# Fitting a minibinder to RraA

A proline, its side chain closed into a rigid ring, sits in a loop of the ribonuclease E activity regulator RraA from Sphingomonas adhaesiva. The site around it is mostly loops, rich in leucine, alanine and glycine. Our binder is a 69-residue miniprotein.

Target sequence: MSVPESIATSTADLFDADPSGVAVCALPFIDYGGRARFRGPCSTLVASDDPSAIAQAVSEPGEGRVLVIDGLAVADCACLGDMLGRRAVDNGWAGVVVAGLVRDSAALAALPLGVRALGTTARRPFGRDGGAARDVSVNLGGVTFEPGLTVVADEDAVIALRRSETDRCRP

Starting binder: SLERELEAAGLDPVEEEDDGRRYLVYRFSKKDKRERKLLVRLMIFLYRNGIDFTVSLEDGQYILRYEVN

Folding the sequences together gives this model.
Amino acid sequence: MSVPESIATSTADLFDADPSGVAVCALPFIDYGGRARFRGPCSTLVASDDPSAIAQAVSEPGEGRVLVIDGLAVADCACLGDMLGRRAVDNGWAGVVVAGLVRDSAALAALPLGVRALGTTARRPFGRDGGAARDVSVNLGGVTFEPGLTVVADEDAVIALRRSETDRCRP
Amino acid sequence: SLERELEAAGLDPVEEEDDGRRYLVYRFSKKDKRERKLLVRLMIFLYRNGIDFTVSLEDGQYILRYEVN
Repeated sequence: MSVPESIATSTADLFDADPSGVAVCALPFIDYGGRARFRGPCSTLVASDDPSAIAQAVSEPGEGRVLVIDGLAVADCACLGDMLGRRAVDNGWAGVVVAGLVRDSAALAALPLGVRALGTTARRPFGRDGGAARDVSVNLGGVTFEPGLTVVADEDAVIALRRSETDRCRP
Repeated sequence: SLERELEAAGLDPVEEEDDGRRYLVYRFSKKDKRERKLLVRLMIFLYRNGIDFTVSLEDGQYILRYEVN
């Protein structure tokens, strides 16, 4: 039995407790998922216009992680829709944070999954293989997301908890 | 065009110079849905054209900045 998301420490409270240890992502994310609050260690992806990399990532065991996607190369096409959202749920992902667009927003909102994205489109990508990079540094909204950093999302923000001196902060 | 839509929305960039390099700076209101959509479209446009940019948030405005030649 896990702790319900509604009683977890908010992004604002995490910032107040350690302002230098919290990086706030300065992008206009919209909540498209069925869970307004989610958190977990991040896994990162720089997407291409070939949708197979995102499909492969959400097909892996999520283990409560948050997938952070730089989706700017996908341009005006959706990085995530109902099929990949359901796959992320089935594989145990806590959420997906996308610098890019999504589709099937009504279906995504019904999933027990955190989803943050920058907007919607009906279009899907038809791109070729190549260009995607997994588990690299992803720089979004003034934040460097490194694989394994804790990402927290709620109604106020998407944040990353900075690594390193954090060993002194864990009991 | 995106330039025409930005102009029609009253979104005119400010030129800045830093260390001899020229930049354009756009400001988008966080509270304005149309301006947020235009920000995202400009980000995609700059990426597709290989132009590096930054986005920050200050005083309720997203600030997008990129170098011009």

All structures and binding effects here come from computer modelling, not measurement.

At the start, the binder's second helix runs past the target's Leu27, Pro28, Leu72, Ala73, Ala75 and Leu118, while its third and fourth strands meet the stretch from Ala26 to Pro28. Each step makes substitutions in the working design, the best binder so far, and is compared with it.

## Step 1: E15P and L57E

Problem: What do E15P in the first strand and L57E in the third do together?

Solution: The variant is predicted to bind more tightly and becomes the working design. The binder's Leu57 only grazes the target's Ala26, whereas Glu57 rests against it. Position 15 makes no lasting target contact as either residue. Since the substitutions arrive together, neither can take the credit.

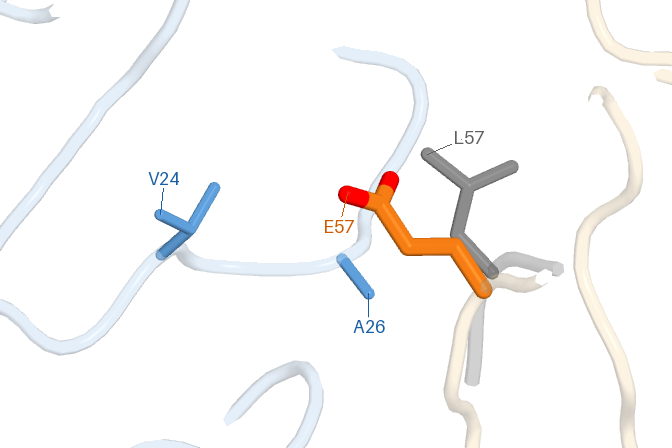
L57E near Val24 and Ala26, with the old side chain gray, the new one orange and target residues blue. These views use one predicted model apiece and draw its polar contacts as dashes; the text follows the consensus of the predictions, so the two can differ.

## Step 2: V55D

Problem: How does V55D, in the third strand, affect binding?

Solution: It is predicted to diminish binding sharply. The binder's Val55 lies against the target's Leu27 and forms a backbone-to-backbone hydrogen bond with Gly142. With aspartate, no reliable bound arrangement emerges. A charge is probably costly beside leucine, and aspartate also suits strands less well than valine.

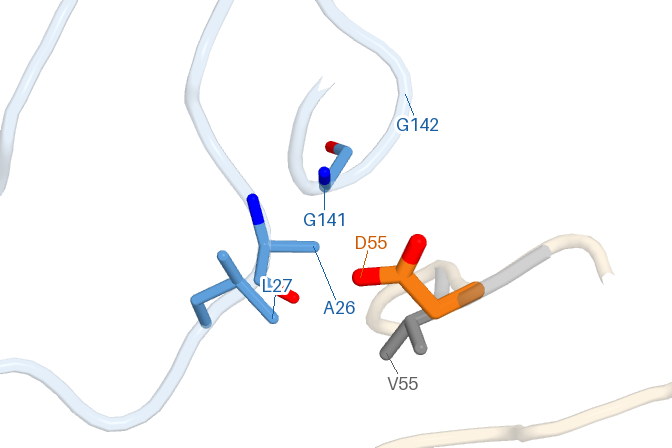
V55D laid onto the earlier design's pose, near the target's Ala26, Leu27, Gly141 and Gly142.

## Step 3: L39V and V55I

Problem: What follows from L39V in the second helix with V55I in the third strand?

Solution: The pair is predicted to bind more weakly. The shorter Val39 scarcely reaches the target's Pro28, which Leu39 covers. Ile55 keeps the target's Leu27 and adds Gly141, but lacks the hydrogen bond to Gly142. Either substitution could be responsible.

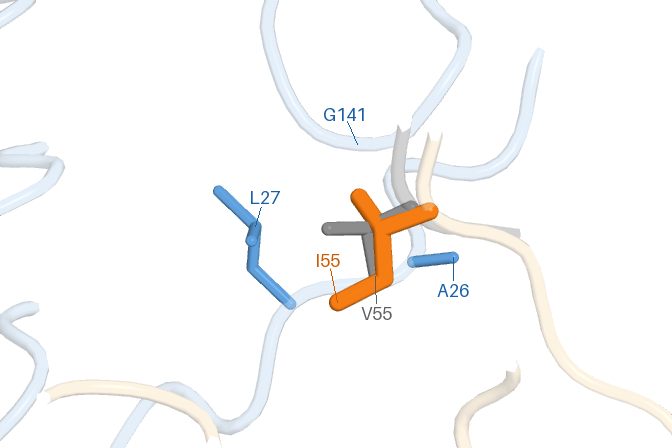
V55I beside the target's Ala26, Leu27 and Gly141.

## Step 4: I44F

Problem: What is the effect of I44F in the second helix?

Solution: I44F is predicted to boost binding and is carried forward. The binder's Ile44 meets only the target's Ala75, while Phe44 also reaches Leu72 and Leu101. The broad ring appears to span a nonpolar patch that isoleucine cannot cover.

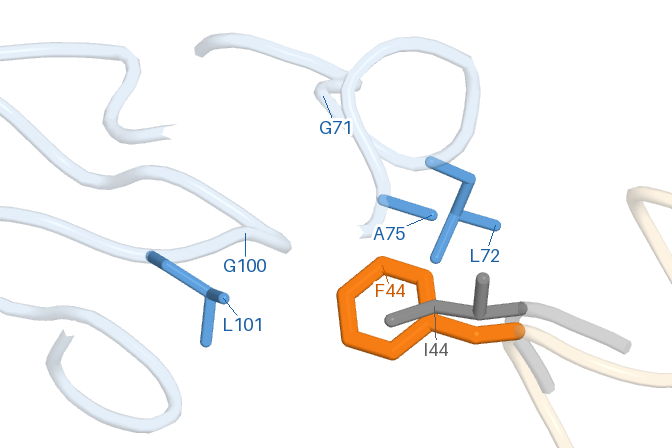
I44F among the target's Gly71, Leu72, Ala75, Gly100 and Leu101.

## Step 5: F44V

Problem: How does the same position respond to F44V?

Solution: This variant is predicted to bind more weakly. Val44 retains the target's Ala75 but gives up Leu72 and Leu101, and the binder's Val55 leaves Leu27. The binder's Val40 gains Pro28, its Met43 gains Leu72, and its Arg48 forms a salt bridge with Asp76, but these apparently cannot replace the ring.

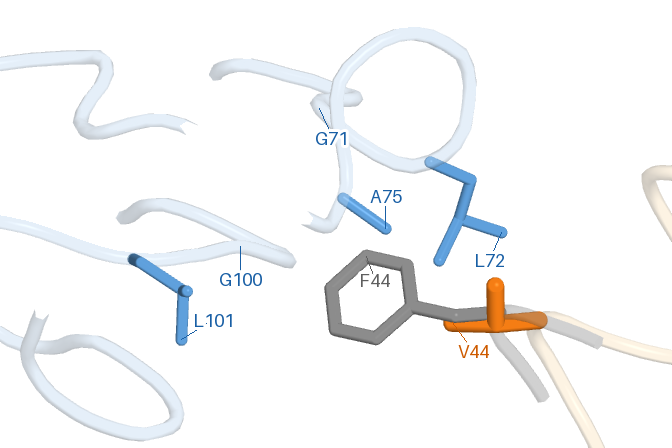
F44V near the target's Leu72, Ala75 and Leu101.

## Step 6: L6M

Problem: What does L6M do in the first helix?

Solution: Predicted binding is essentially unchanged, so Leu6 stays. Neither side chain has a persistent contact with the target. The hydrogen bond between the binder's Val55 and the target's Gly142 disappears, suggesting that it is dispensable.

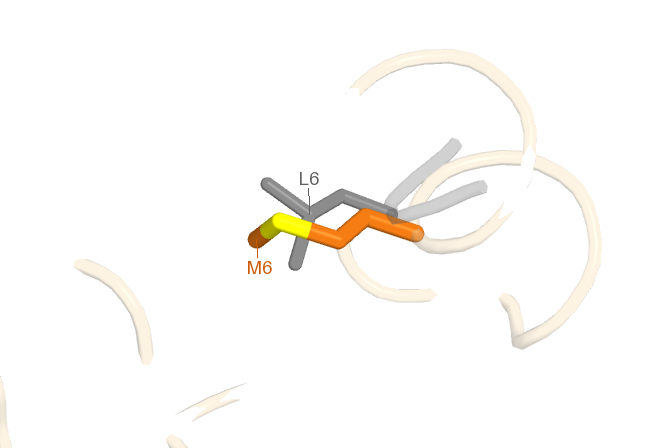
L6M, with no target residue close enough to draw.

## Step 7: Y47L

Problem: How does the binder fare with Y47L in the second helix?

Solution: It is predicted to bind far more weakly. The binder's Tyr47 lies across the target's Leu72 and Ala73, but with leucine the complex cannot be modelled with confidence. Being nonpolar is evidently not enough here; leucine may have the wrong reach or shape.

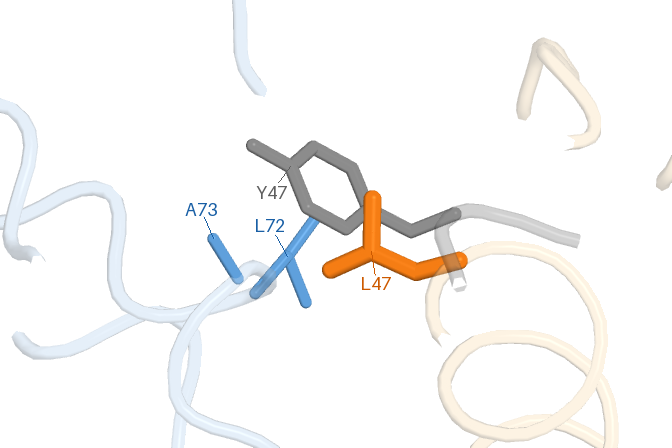
Y47L beside the target's Leu72 and Ala73.

## Step 8: F53V

Problem: What happens with F53V, in a binder loop?

Solution: The substitution is predicted to diminish binding. The binder's Phe53 touches the target's Leu72, whereas Val53 seems too short to hold any contact. The binder's Met43 picks up Leu72, without making good the loss.

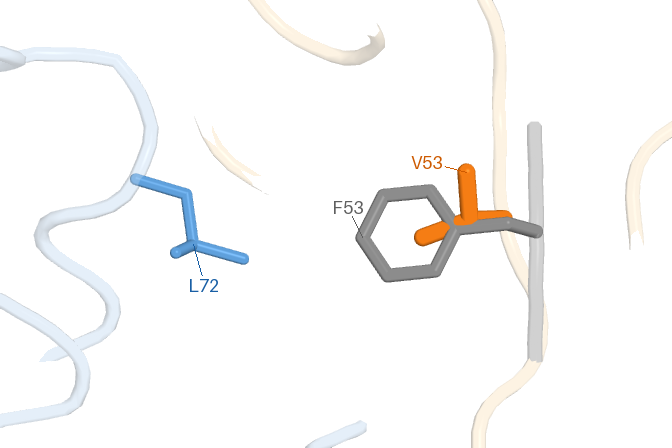
F53V near the target's Leu72.

## Step 9: F44D and F53I

Problem: What comes of combining F44D in the second helix with F53I in the loop?

Solution: The combination is predicted to diminish binding severely, and its placement on the target becomes uncertain. Both binder rings that meet the target's Leu72 are gone, and a charge replaces the one reaching Ala75 and Leu101. Both changes plausibly hurt, in unknown shares.

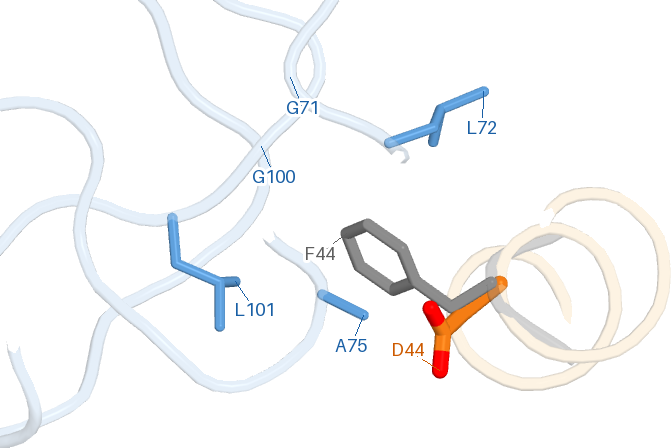
F44D laid onto the earlier design's pose, near the target's Leu72, Ala75 and Leu101.

## Step 10: R36Q and M43F

Problem: How do R36Q and M43F, both in the second helix, affect the complex?

Solution: The variant is predicted to bind much more weakly. The binder's Arg36 lies against the target's Pro28 and its Met43 against Leu27, but after the change no dependable binding mode is found. Glutamine may be too short, or phenylalanine too bulky where flexible methionine fits.

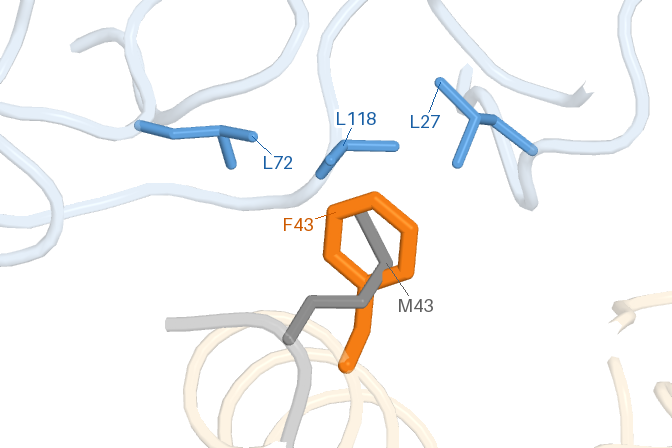
M43F among the target's Leu27, Leu72 and Leu118.

## Step 11: F44L

Problem: What does F44L do in the second helix?

Solution: F44L is predicted to diminish binding. Like isoleucine and valine, the binder's Leu44 touches the target's Ala75 but misses Leu72 and Leu101. The hydrogen bond from the binder's Val55 to Gly142 also goes. The shared pattern points to the ring's reach as its advantage.

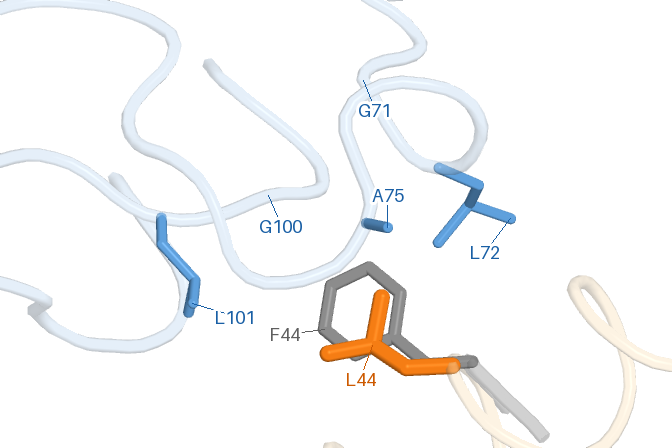
F44L near the target's Leu72, Ala75 and Leu101.

## Step 12: Y62M

Problem: What is the result of Y62M in the fourth strand?

Solution: The binder is predicted to bind far more weakly. Its Tyr62 covers the target's Ala26, Leu27 and Pro28 and hydrogen-bonds to the Leu27 backbone. Met62 keeps only Pro28, probably because a thin chain without a hydroxyl cannot match tyrosine's fit along this loop.

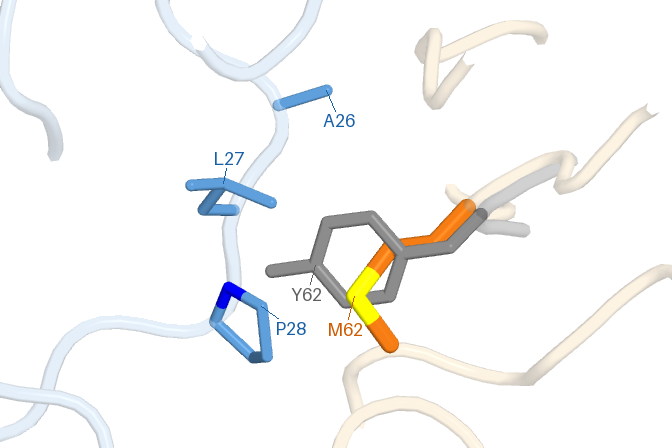
Y62M against the target's Ala26, Leu27 and Pro28.

## Step 13: F44K and S56V

Problem: What do F44K in the second helix and S56V in the third strand do together?

Solution: They are predicted to diminish binding greatly. Lys44 trades the ring's nonpolar contacts for a hydrogen bond to the target's Val74 backbone and a salt bridge with Asp76. Position 56 merely brushes Ala26 either way. The binder's Met43 gains Leu72, while its Val55 loses Leu27. Earlier steps make the lost ring the likelier cause, though it is not isolated here.

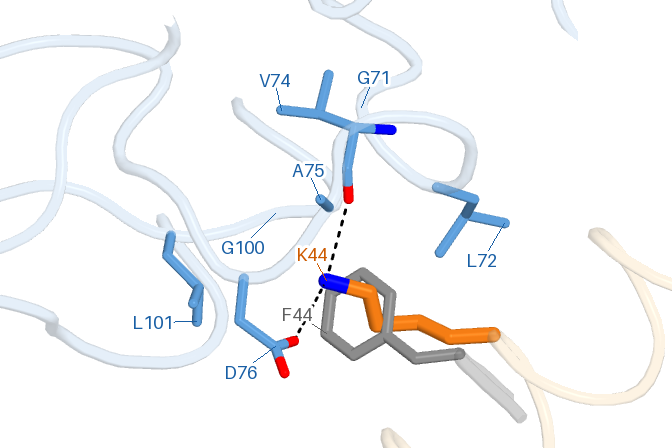
F44K near the target's Leu72, Val74, Ala75, Asp76 and Leu101.

## Step 14: Y47K

Problem: How does Y47K, in the second helix, change binding?

Solution: This variant is predicted to bind more tightly and becomes the working design. Lys47 keeps tyrosine's contacts with the target's Leu72 and Ala73, while the binder's Met43 gains Leu72 and its Phe44 gains Gly100. Lysine and tyrosine, unlike leucine, are long with polar tips. Lysine's slimmer chain may also let its neighbors settle closer.

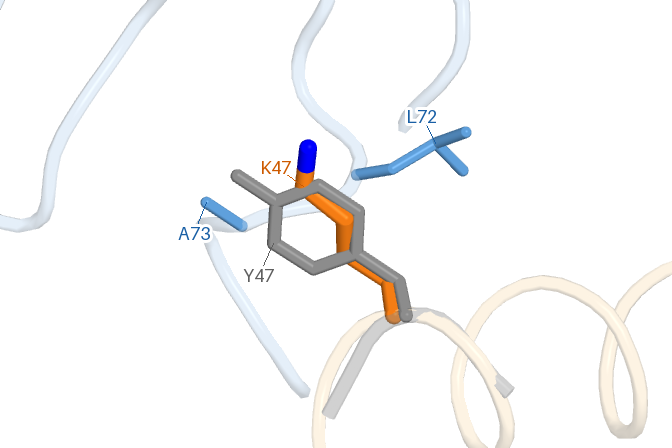
Y47K beside the target's Leu72 and Ala73.

## Step 15: R36F and V40A

Problem: What follows from R36F and V40A in the second helix?

Solution: The pair is predicted to diminish binding steeply, leaving no trustworthy model of the complex. In the working design, Arg36 meets the target's Pro28 and Val40 meets Leu118. Alanine may leave a gap, or phenylalanine may fit poorly; this step cannot separate the two.

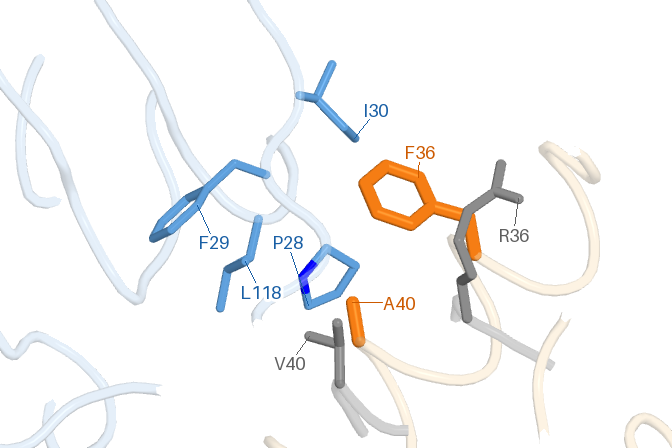
R36F and V40A near the target's Pro28, Phe29, Ile30 and Leu118.

## Step 16: F45A

Problem: What is the effect of F45A in the second helix?

Solution: The variant is predicted to bind about as well and is not adopted. Unlike its neighbor Phe44, the binder's position 45 makes no regular target contact, before or after. The hydrogen bond from the binder's Tyr62 to the target's Leu27 drops out without evident cost.

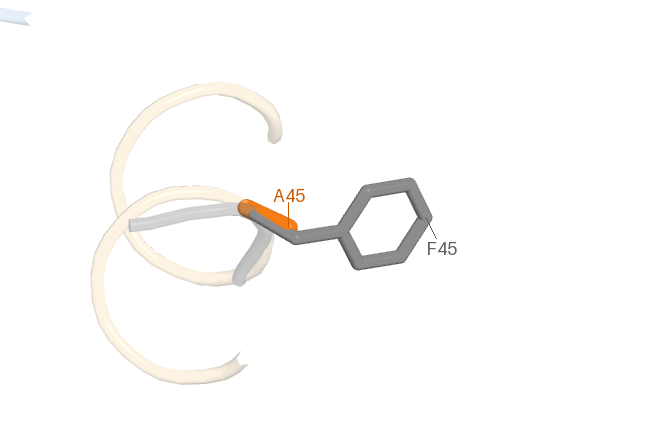
F45A, with no target residue near enough to show.

## Step 17: E57S

Problem: How does the third strand respond to E57S?

Solution: Predicted binding holds about level, and Glu57 remains. Ser57 only skims the target's Ala26, so glutamate's closer contact seems to matter little, which leaves the gain in step 1 unexplained. The binder's Tyr62 again loses its hydrogen bond.

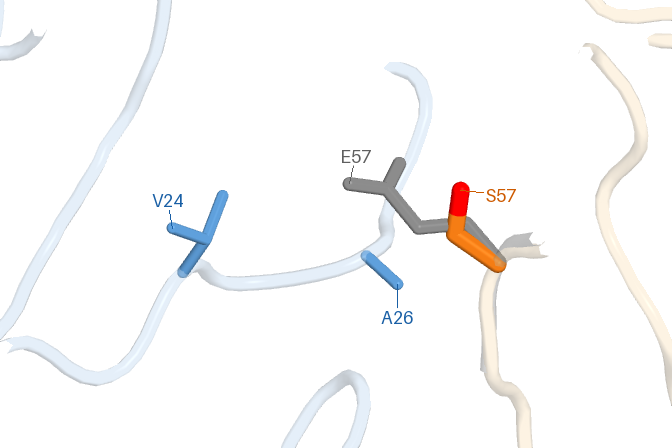
E57S near the target's Val24 and Ala26.

## Step 18: Y62V

Problem: What does Y62V do in the fourth strand?

Solution: It is predicted to diminish binding. Val62 loses the target's Leu27 and Pro28 and hardly reaches Ala26. The binder's Met43 also leaves Leu72, and its Glu57 leaves Ala26. Since the hydrogen bond can lapse harmlessly, tyrosine's broad coverage is probably what counts. The contacts do not explain why methionine cost more in an earlier working design.

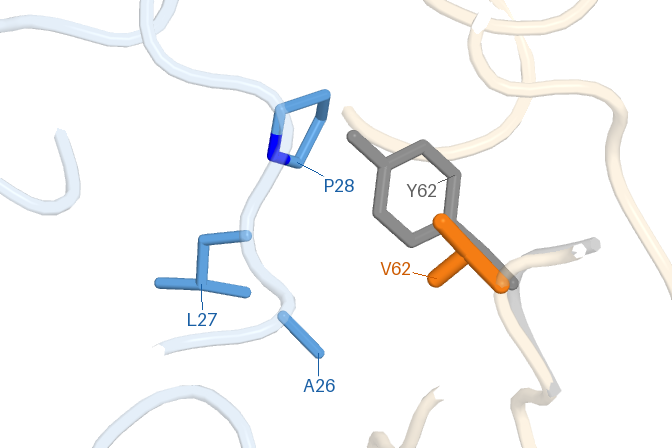
Y62V against the target's Ala26, Leu27 and Pro28.

## The final design

The best design is that of step 14, carrying E15P, I44F, Y47K and L57E. It is predicted to bind far more tightly than the starting binder, with a confidently modelled interface.

Final binder: SLERELEAAGLDPVPEEDDGRRYLVYRFSKKDKRERKLLVRLMFFLKRNGIDFTVSEEDGQYILRYEVN

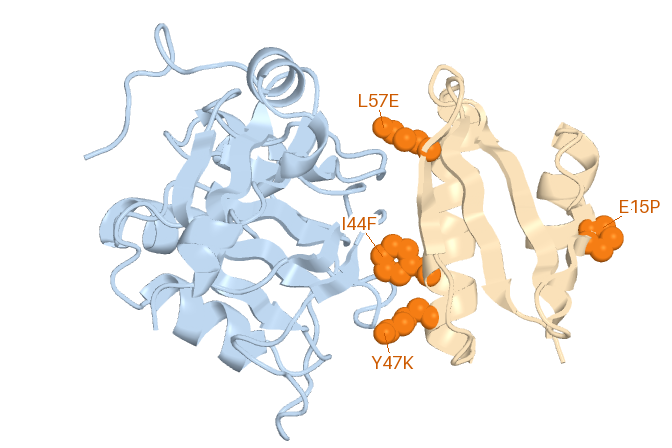
The whole final complex, with the target pale blue, the binder pale orange and side chains that differ from the start as orange spheres.

## What this target wants

The predictions favor close, largely nonpolar coverage of two patches. Around the target's Leu72, they favor phenylalanine at binder position 44, reaching Ala75, Gly100 and Leu101, and a long side chain with a polar tip at 47, lysine over tyrosine. Phenylalanine is preferred to valine at 53, although its Leu72 contact is not evident in the final model.

Along the target's Ala26 to Pro28, they favor tyrosine at binder position 62 and valine at 55. The binder's Arg36 and Leu39 flank Pro28, Met43 bridges Leu27 and Leu72, and Val40 meets Leu118. These residues were changed only in paired substitutions, so keeping them is prudent but their individual worth is unknown. Binder positions 6, 45 and 57 appear more tolerant.

The predictions argue against aspartate at 55, leucine at 47, and aliphatic replacements for the rings at 44, 53 and 62. Charge at 44, tried only in pairs, also looks unfavorable, even when it gains a salt bridge to the target's Asp76.